Side-chain substitutions in a minibinder against a halobacterial protein

The target is a Halobacterial output domain-containing protein from Halobacteriales.

Target sequence: MDDSATVDPTDRETLRGHLERFATPDSVTADADGTLTARFSSSTYVSIDPEGHVRTGMPLHAFDGPAERLHFDHGDGELHVATAEEAISYTFRRP

Starting binder sequence: GGELFSSSIKIPREFYDEVKKAIDIKEKFLEKIIEDYDAYVYVEPPDENSIVIHFEEYDSEFDEEDIKYLREKTINNVIKKVREKLKQ

Backbone model:
């Protein structure tokens, strides 16, 4: 079992598999434009569109940015977003 | 109650004073958020190249207007300004 993986956000089948593992299959949906969203609550979510734009939300903040790479650490429950801006990175950690 | 989520954002060190000032100005508001929502926002002491901002938040069901209010009152606008300056 692979506990971590680095994913190109445009590789949609691989991304969906990791999102479903990171959250649950029931919580992952695709909208009409192909954006994948893992939703934990009305306020808490991670979404990635087909161009690699990541949007995350929590009650106190929202983050968005163009992702160059996504790294899933399933053992620690972390999603690390390496943005195309290189100077900014973001980590989302589920419980 | 909800589940505890956490996050961090890493940005260049030159934004440290701007971020710290924004958080310090909102300190009284943040104390109320911590009491009401059991949540926490803090900034690590900067290293040579970067700073890291941490969020620890419970994902409770909220009205959309409450979420909008909470996000406006925290540091989202500072993060957006940092991103805009980095594009220059």
């Amino acid at each position: 079992m692979d506990d971590s993986a680095t994913v190109d956000p445009t590789d949609r089948e691989t991304l969906r598999g990791h999102l479903e593992r990171f959250a649950t299959p029931d919580s992952v949906t695709a909208d009409a434009d192909g954006t994948l969203t893992a939703r934990f609550s009305s306020s808490t979510y991670v979404s990635i569109d087909p161009e690699g734009h990541v949007r995350t939300g929590m009650p106190l903040h929202a983050f968005d940015g163009p992702a160059e790479r996504l790294h899933f650490d399933h053992g620690d429950g972390e999603l690390h977003v390496a943005t195309a801006e290189e100077a900014i990175s973001y980590t989302f950690r589920r419980p | 109650g909800g589940e505890l989520f956490s996050s961090s954002i890493k940005i260049p060190r030159e934004f440290y004073d701007e971020v710290k000032k924004a958080i310090d100005i909102k300190e009284k508001f943040l104390e109320k958020i911590i009491e009401d929502y059991d949540a926490y926002v803090y900034v690590e002491p900067p290293d040579e190249n970067s700073i890291v901002i941490h969020f620890e938040e419970y994902d409770s069901e909220f009205d959309e207007e409450d979420i909008k209010y909470l996000r406006e009152k925290t540091i989202n606008n500072v993060i957006k300004k940092v991103r805009e300056k980095l594009k220059q």

All structures and effects on binding described here come from computer modelling, not from measurement.

What does K10I/K87Y do to the starting binder? Binder K10, in strand 1, forms a backbone hydrogen bond with target S89, while K87, in helix 3, grazes target E85.

The mutant is predicted to be neutral, so the starting design remains the baseline. I10 keeps the bond and Y87 only brushes target A87. Strand pairing uses main-chain atoms, which probably explains the tolerance at position 10.

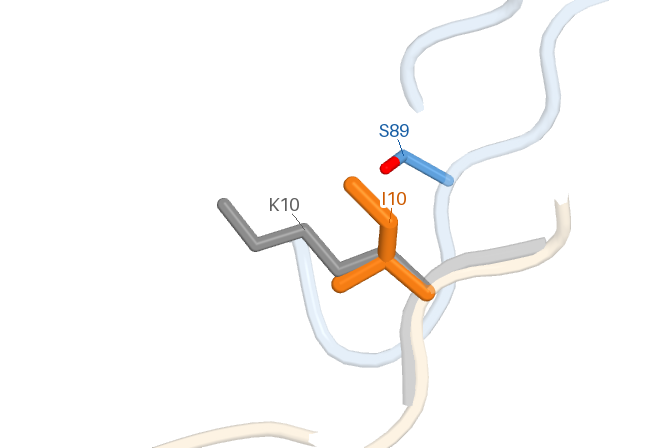
K10I beside target S89, with the old side chain in gray, the new one in orange and target residues in blue. In every panel, a dashed line is a polar contact in that particular model; the text counts only contacts that most of the models share.

How does S7D/R83Q fare? Binder S7, in strand 1, packs against target M58 and Y90 and hydrogen-bonds to H61. Binder R83, in helix 3, bonds to the target's D64 backbone, contacts I88 and forms a salt bridge with E85.

The calculation favors this pair, and it becomes the baseline. D7 adds a hydrogen bond to target Y90, while Q83 keeps the D64 bond without the salt bridge. A carboxylate suits the tyrosine hydroxyl and may supply the gain, though neither substitution is tested alone.

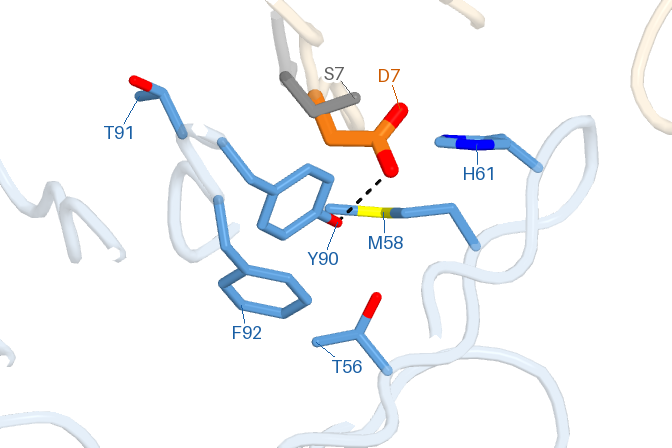
S7D with target M58, H61 and Y90 among the surrounding residues.

What follows from F55Y/N76L? Binder F55, in strand 3, lies against target L60 and H61. Binder N76, in helix 3, touches H61 and hydrogen-bonds to the L60 backbone.

The change is computed to be unfavorable and is dropped. Y55 retains only H61, and L76 hardly reaches the target. Leucine's side chain cannot hydrogen-bond, so the lost link to the target's loop is a plausible cost, as is the thinner packing at 55.

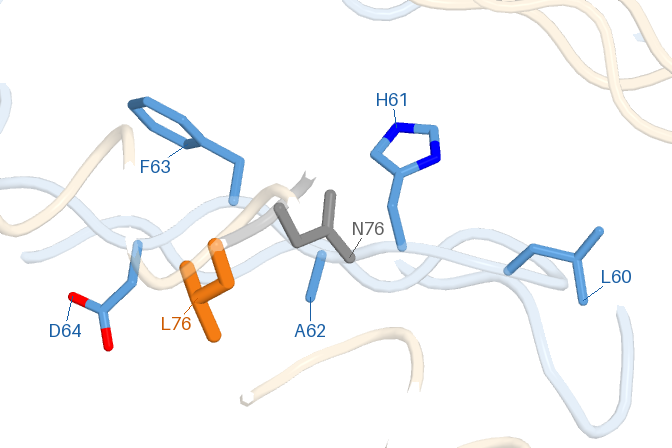
N76L near target L60, H61, A62, F63 and D64.

What about I67Q/R71M, both in helix 2? Binder I67 rests on target S43. Binder R71 hydrogen-bonds to the target backbone at S43 and M58 and packs against L60 and A62.

This mutant is predicted to be harmful and is discarded. Q67 shifts to target P59, and M71 packs along L60, H61 and A62 without the hydrogen bonds. Methionine resembles arginine's greasy stem but lacks its polar tip, which may be the important part.

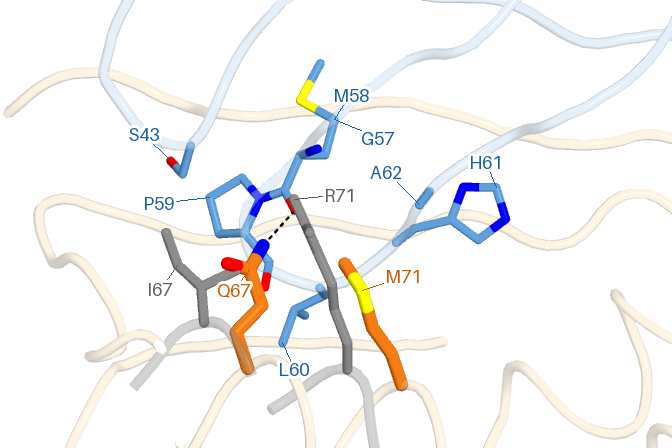
R71M and I67Q beside target S43 and the stretch from G57 to A62.

How does E56K/E57Q/Q83R compare with the baseline? In binder strand 3, E56 skims target L60 and E57 touches P59. Binder Q83, which reverts here to arginine, contacts target I88 and the D64 backbone.

The trio is predicted to be beneficial and joins D7 in the baseline. K56 stays peripheral and Q57 adds contact with target L60. R83 keeps the backbone bond, packs on F63 and I88, and forms salt bridges with D64 and E85. All three substitutions make the binder less negative, which may suit this acidic target, but their shares cannot be separated.

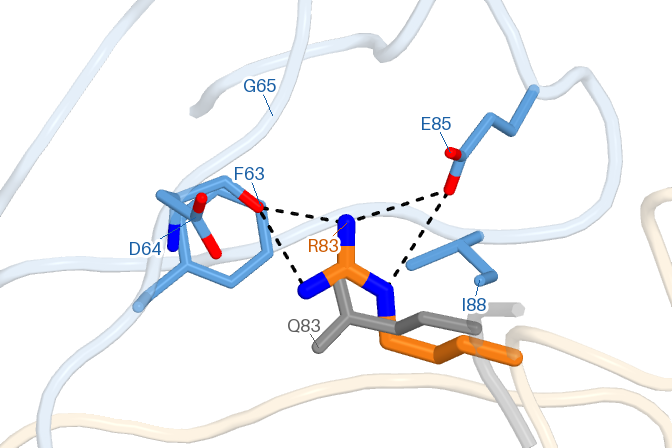
Q83R among target F63, D64, G65, E85 and I88.

Does S8N/E61D alter anything? Binder S8, in strand 1, pairs with the backbone of target T91, and binder E61 sits in a loop without lasting target contact.

The calculation finds little difference, and the baseline stands. N8 preserves the pairing and D61 remains unengaged, so neither position appears to depend on its original side chain.

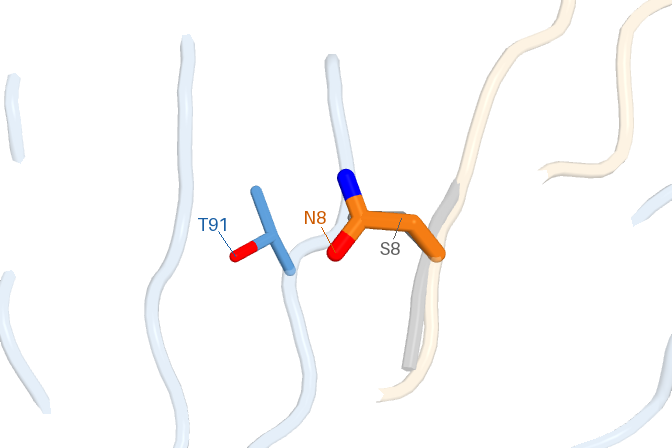
S8N next to target T91.

What happens with R83F/L86Y in helix 3? Binder R83 makes the polar contacts with target D64 and E85 just described, and L86 packs against target A87 and I88.

The pair is strongly disfavored by the calculation and is not kept. F83 still touches target F63 and I88 but loses the hydrogen bond and salt bridges, while Y86 meets E85 and I88. Both glutamine and arginine at 83 bond to the D64 backbone, so a donor may matter here. The bulkier Y86 could also contribute.

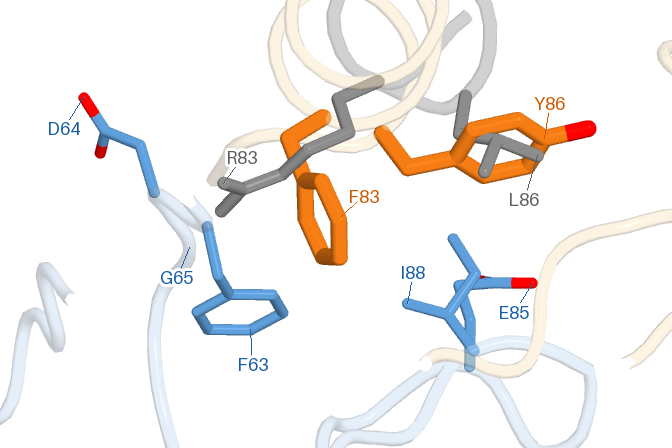
R83F and L86Y near target F63, D64, E85 and I88, with the old binder laid onto the new pose.

What is the effect of L4Y/I9L in strand 1? Binder L4 lightly touches target R93 and P95, and I9 packs against target F63 and I88.

The predicted effect is neutral, leaving the baseline unchanged. Y4 stays at the margin, while L9 keeps both partners and adds target Y90. This hydrophobic patch seems to accept either aliphatic shape.

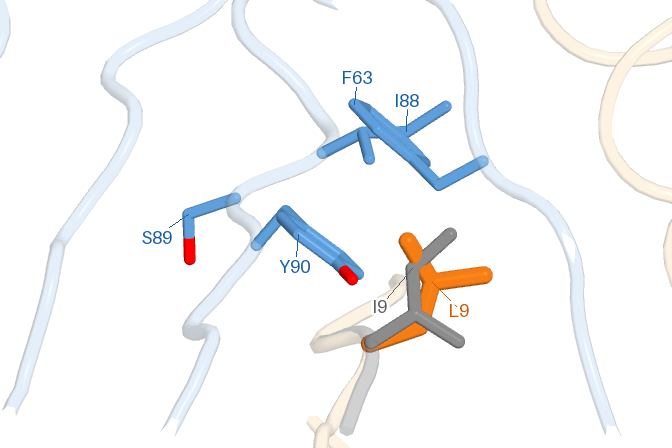
I9L facing target F63, I88, S89 and Y90.

How is F5L/R71N received? Binder F5, in strand 1, contacts target T44, P59 and P95, and R71 links the target backbone at S43 and M58.

It is computed to be unfavorable and is set aside. The smaller L5 loses target T44. N71 hydrogen-bonds to the backbone of M58, L60, H61 and A62, but no longer to S43. Extra hydrogen bonds do not guarantee a predicted gain, and either shortened side chain could be responsible.

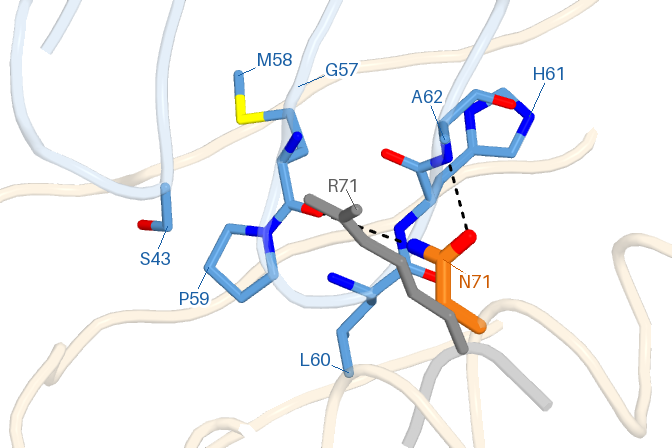
R71N with target S43, M58, L60, H61 and A62 among the residues drawn.

What does L4Y/D63S bring? Binder L4 sits at the fringe, near target R93 and P95, and the binder's loop residue D63 has no stable partner on the target.

The mutant is predicted to be harmless but no improvement, so it is not adopted. Y4 just brushes target P95 and S63 remains free, consistent with both contributing little to the interface.

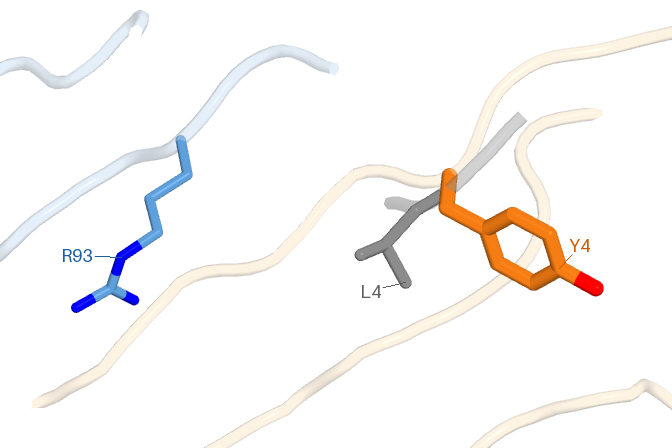
L4Y near target R93.

Where does F5W/K56E/R71Y lead? Binder F5 touches target T44, P59 and P95, K56 grazes L60, and R71 bonds to the S43 and M58 backbone.

The calculation disfavors it, and the baseline holds. W5 spreads over target F40, T44, M58, F92, R94 and P95, while E56 stays marginal. Y71 packs on L60 and H61 without hydrogen bonds. Their loss, or the restored negative charge at 56, may outweigh anything the larger ring at 5 offers.

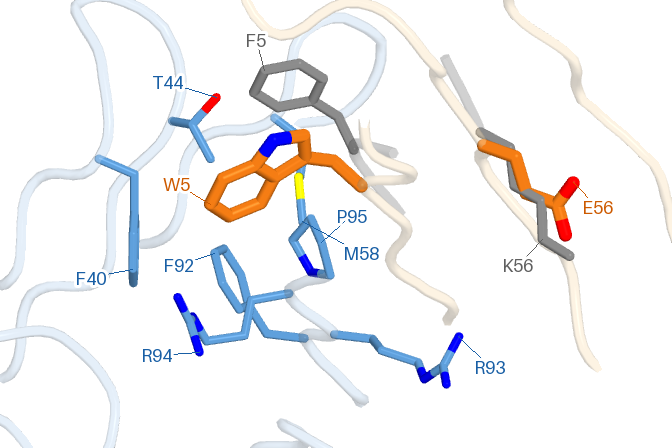
F5W and K56E, shown with target F40, T44, M58, F92, R94 and P95.

What comes of V41A/F62N? Binder V41, in strand 2, has only glancing contact with target L60, and the binder's loop residue F62 packs against target P59.

The pair is predicted to be highly deleterious and is dropped. A41 loses touch with the target, and N62 trades its packing for a main-chain hydrogen bond to target S42. These modest changes do not readily explain so large a fall. Removing hydrophobic bulk might unsettle the binder itself.

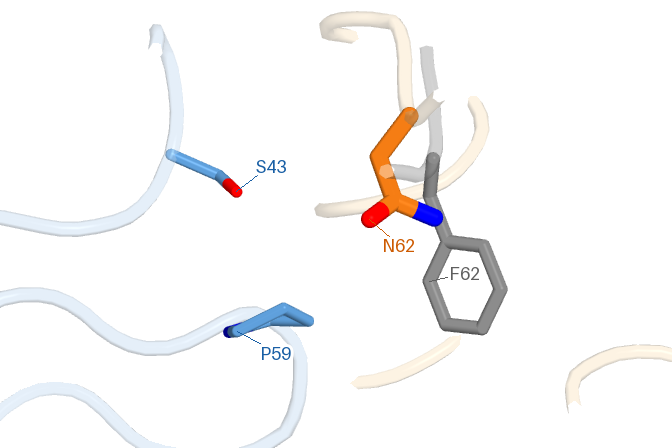
F62N near target S43 and P59.

How does the binder respond to F5N/F55S/E61N? Its F5 lies on target T44, P59 and P95, its F55 lies on L60 and H61, and its E61 makes no regular contact.

The result is computed to be very unfavorable, and the baseline is retained. No reliable bound arrangement emerges, so new contacts cannot be assigned. Replacing both aromatic rings with small polar groups plausibly removes packing needed by the interface or the fold.

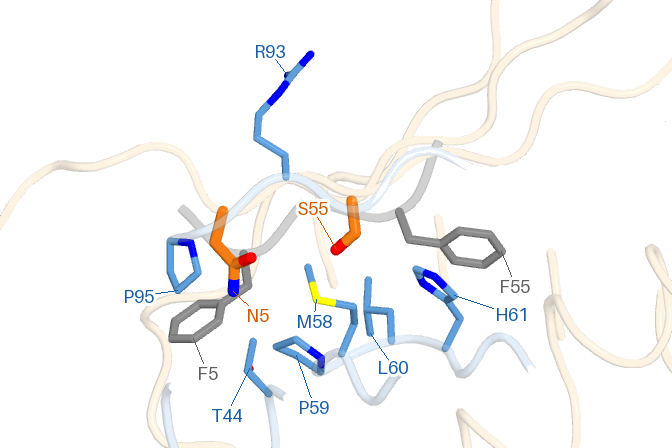
F5N and F55S with target T44, P59, L60, H61 and P95 among their neighbors.

What about I11V/A39H/I67R? Binder I11, in strand 1, skims target A87 and I88. Binder A39, in strand 2, packs against target L60, and I67 touches target S43.

This combination is heavily disfavored by the calculation and goes no further. V11 and R67 make only faint contacts, and H39 has no consistent one. Binder F55 and N76 also lose their hold on target L60, suggesting that histidine may crowd a spot where alanine fits.

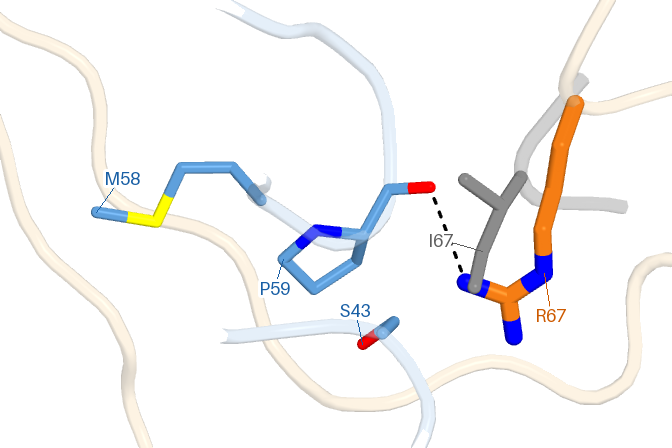
I67R beside target S43, M58 and P59.

What does A39Q/R71Y do? Binder A39 and R71 both pack against target L60, and R71 also bonds to the S43 and M58 backbone.

The mutant is predicted to be very harmful and is discarded. Q39 disengages, Y71 keeps only target L60, and binder F55 again loses that leucine. This fits a need for a small residue at 39, although the missing arginine hydrogen bonds offer another explanation.

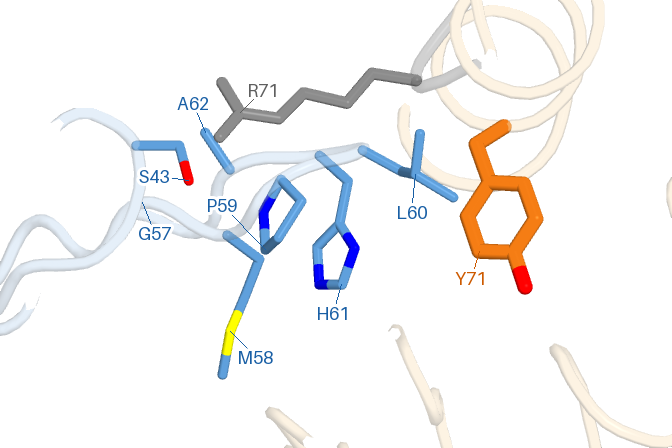
R71Y alongside target S43 and residues G57 to A62.

What is the effect of E3W/L4F/I11Q? Binder E3, in the loop before strand 1, grazes target P95. Binder L4 grazes R93 and P95, and I11 grazes A87 and I88.

The calculation strongly disfavors this mutant, so the baseline stays. The model cannot place it on the target with confidence, and the light original contacts do not explain why. Since position 4 tolerates tyrosine, W3 or Q11 seems the likelier cause, perhaps by disturbing the strand that pairs with the target.

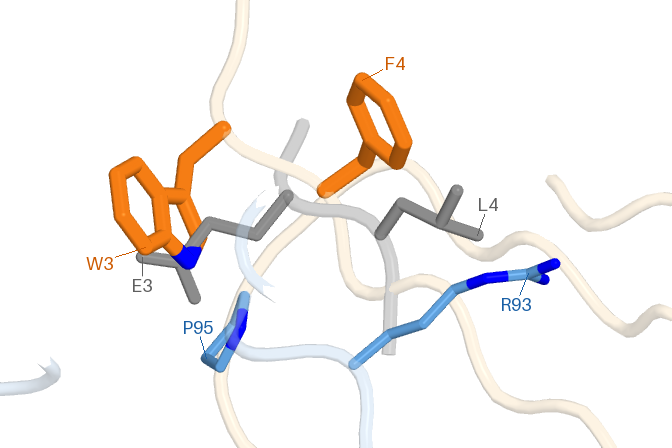
E3W and L4F near target R93 and P95.

How does D7N/F62I fare? Binder D7 packs among target M58, H61 and Y90 and hydrogen-bonds to the latter two, while binder F62 rests on target P59.

The pair is predicted to be helpful and becomes the baseline. N7 keeps the Y90 bond and now bonds to the target's H61 backbone. I62 has no persistent target contact, but binder I67 moves onto P59, and binder N76 and I79 engage H61 through a hydrogen bond and packing, respectively. Asparagine can donate as well as accept hydrogen bonds, which may suit this site, though I62 could share the credit.

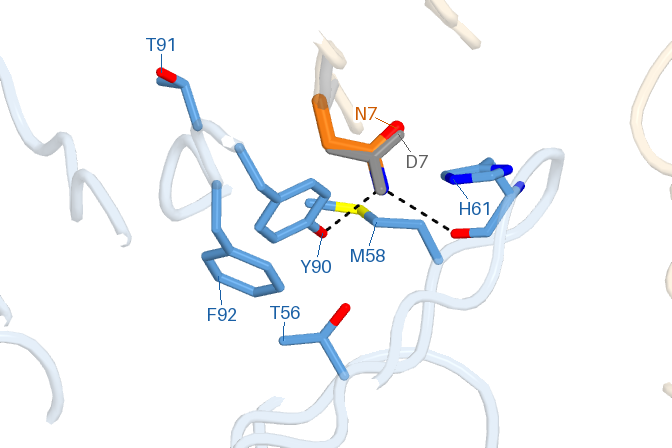
D7N with target M58, H61 and Y90 among the nearby residues.

What happens with S6A/R71H? Binder S6, in strand 1, packs against target R93 and pairs with its backbone. In this baseline, binder R71 bonds to the target's M58 backbone and packs on L60.

The change is computed to be strongly unfavorable and is not kept. A6 preserves its contacts, whereas H71 bonds to the backbone of target L60 instead of M58. Binder N76 loses its L60 bond, and I79 loses target H61. The shorter histidine is the likelier culprit, perhaps shifting how the binder sits on this loop.

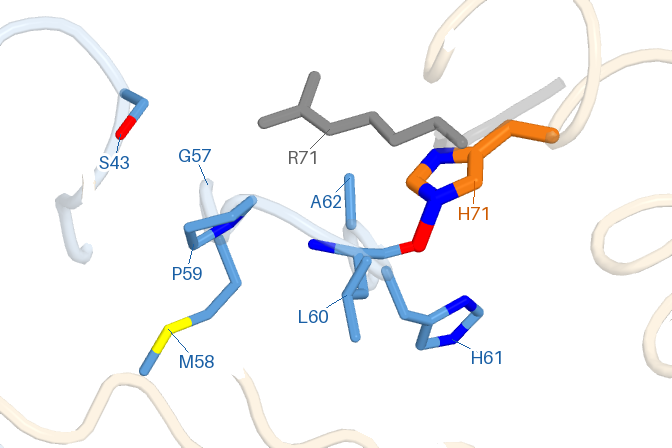
R71H near target S43, M58, P59, L60 and H61.

The best design overall is therefore the D7N/F62I mutant, which differs from the start by S7N/E56K/E57Q/F62I. The calculation favors it over the starting binder by a wide margin and models its interface with confidence.

Final binder sequence: GGELFSNSIKIPREFYDEVKKAIDIKEKFLEKIIEDYDAYVYVEPPDENSIVIHFKQYDSEIDEEDIKYLREKTINNVIKKVREKLKQ

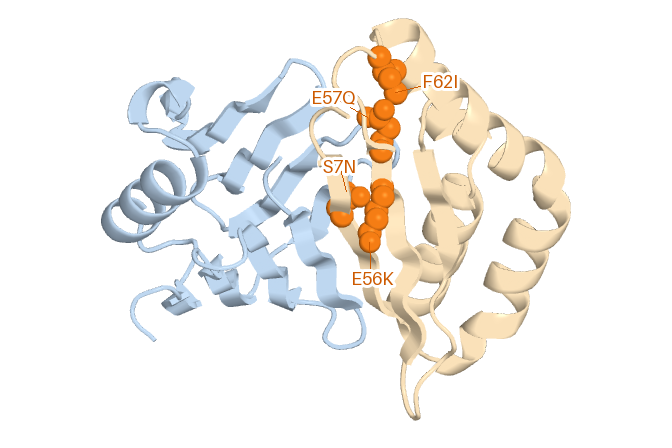
The final complex, with the target in pale blue, the binder in pale orange and side chains that differ from the start as orange spheres.

What does this target want from a binder? The predictions favor an intact strand pairing, with binder positions 6, 8 and 10 bonded to the target backbone at R93, T91 and S89. Side chains appear flexible at 8 and 10. Between them, position 7 does best with a polar group that links target Y90 and H61, as asparagine does, and position 9 takes isoleucine or leucine against F63 and I88. Phenylalanine at 5 covers target T44, M58, P59 and P95.

Around the target's M58 to A62 loop, the predictions favor small A39, aromatic F55 and hydrophobic I67, L70 and I79, with hydrogen bonds from N76 and R71. Every mutant that replaces R71 is disfavored, although each carries other substitutions too. Further along, the preferred arrangement has a hydrogen-bond donor at binder 83, arginine in the best design, reaching the target's D64 backbone, with L86 against I88.

The calculations argue against enlarging position 39, putting nonpolar side chains at 71, 76 or 83, and making 5 and 55 small and polar together. They also advise caution at 3, 11, 41 and 62, where slight target contact does not make a substitution safe.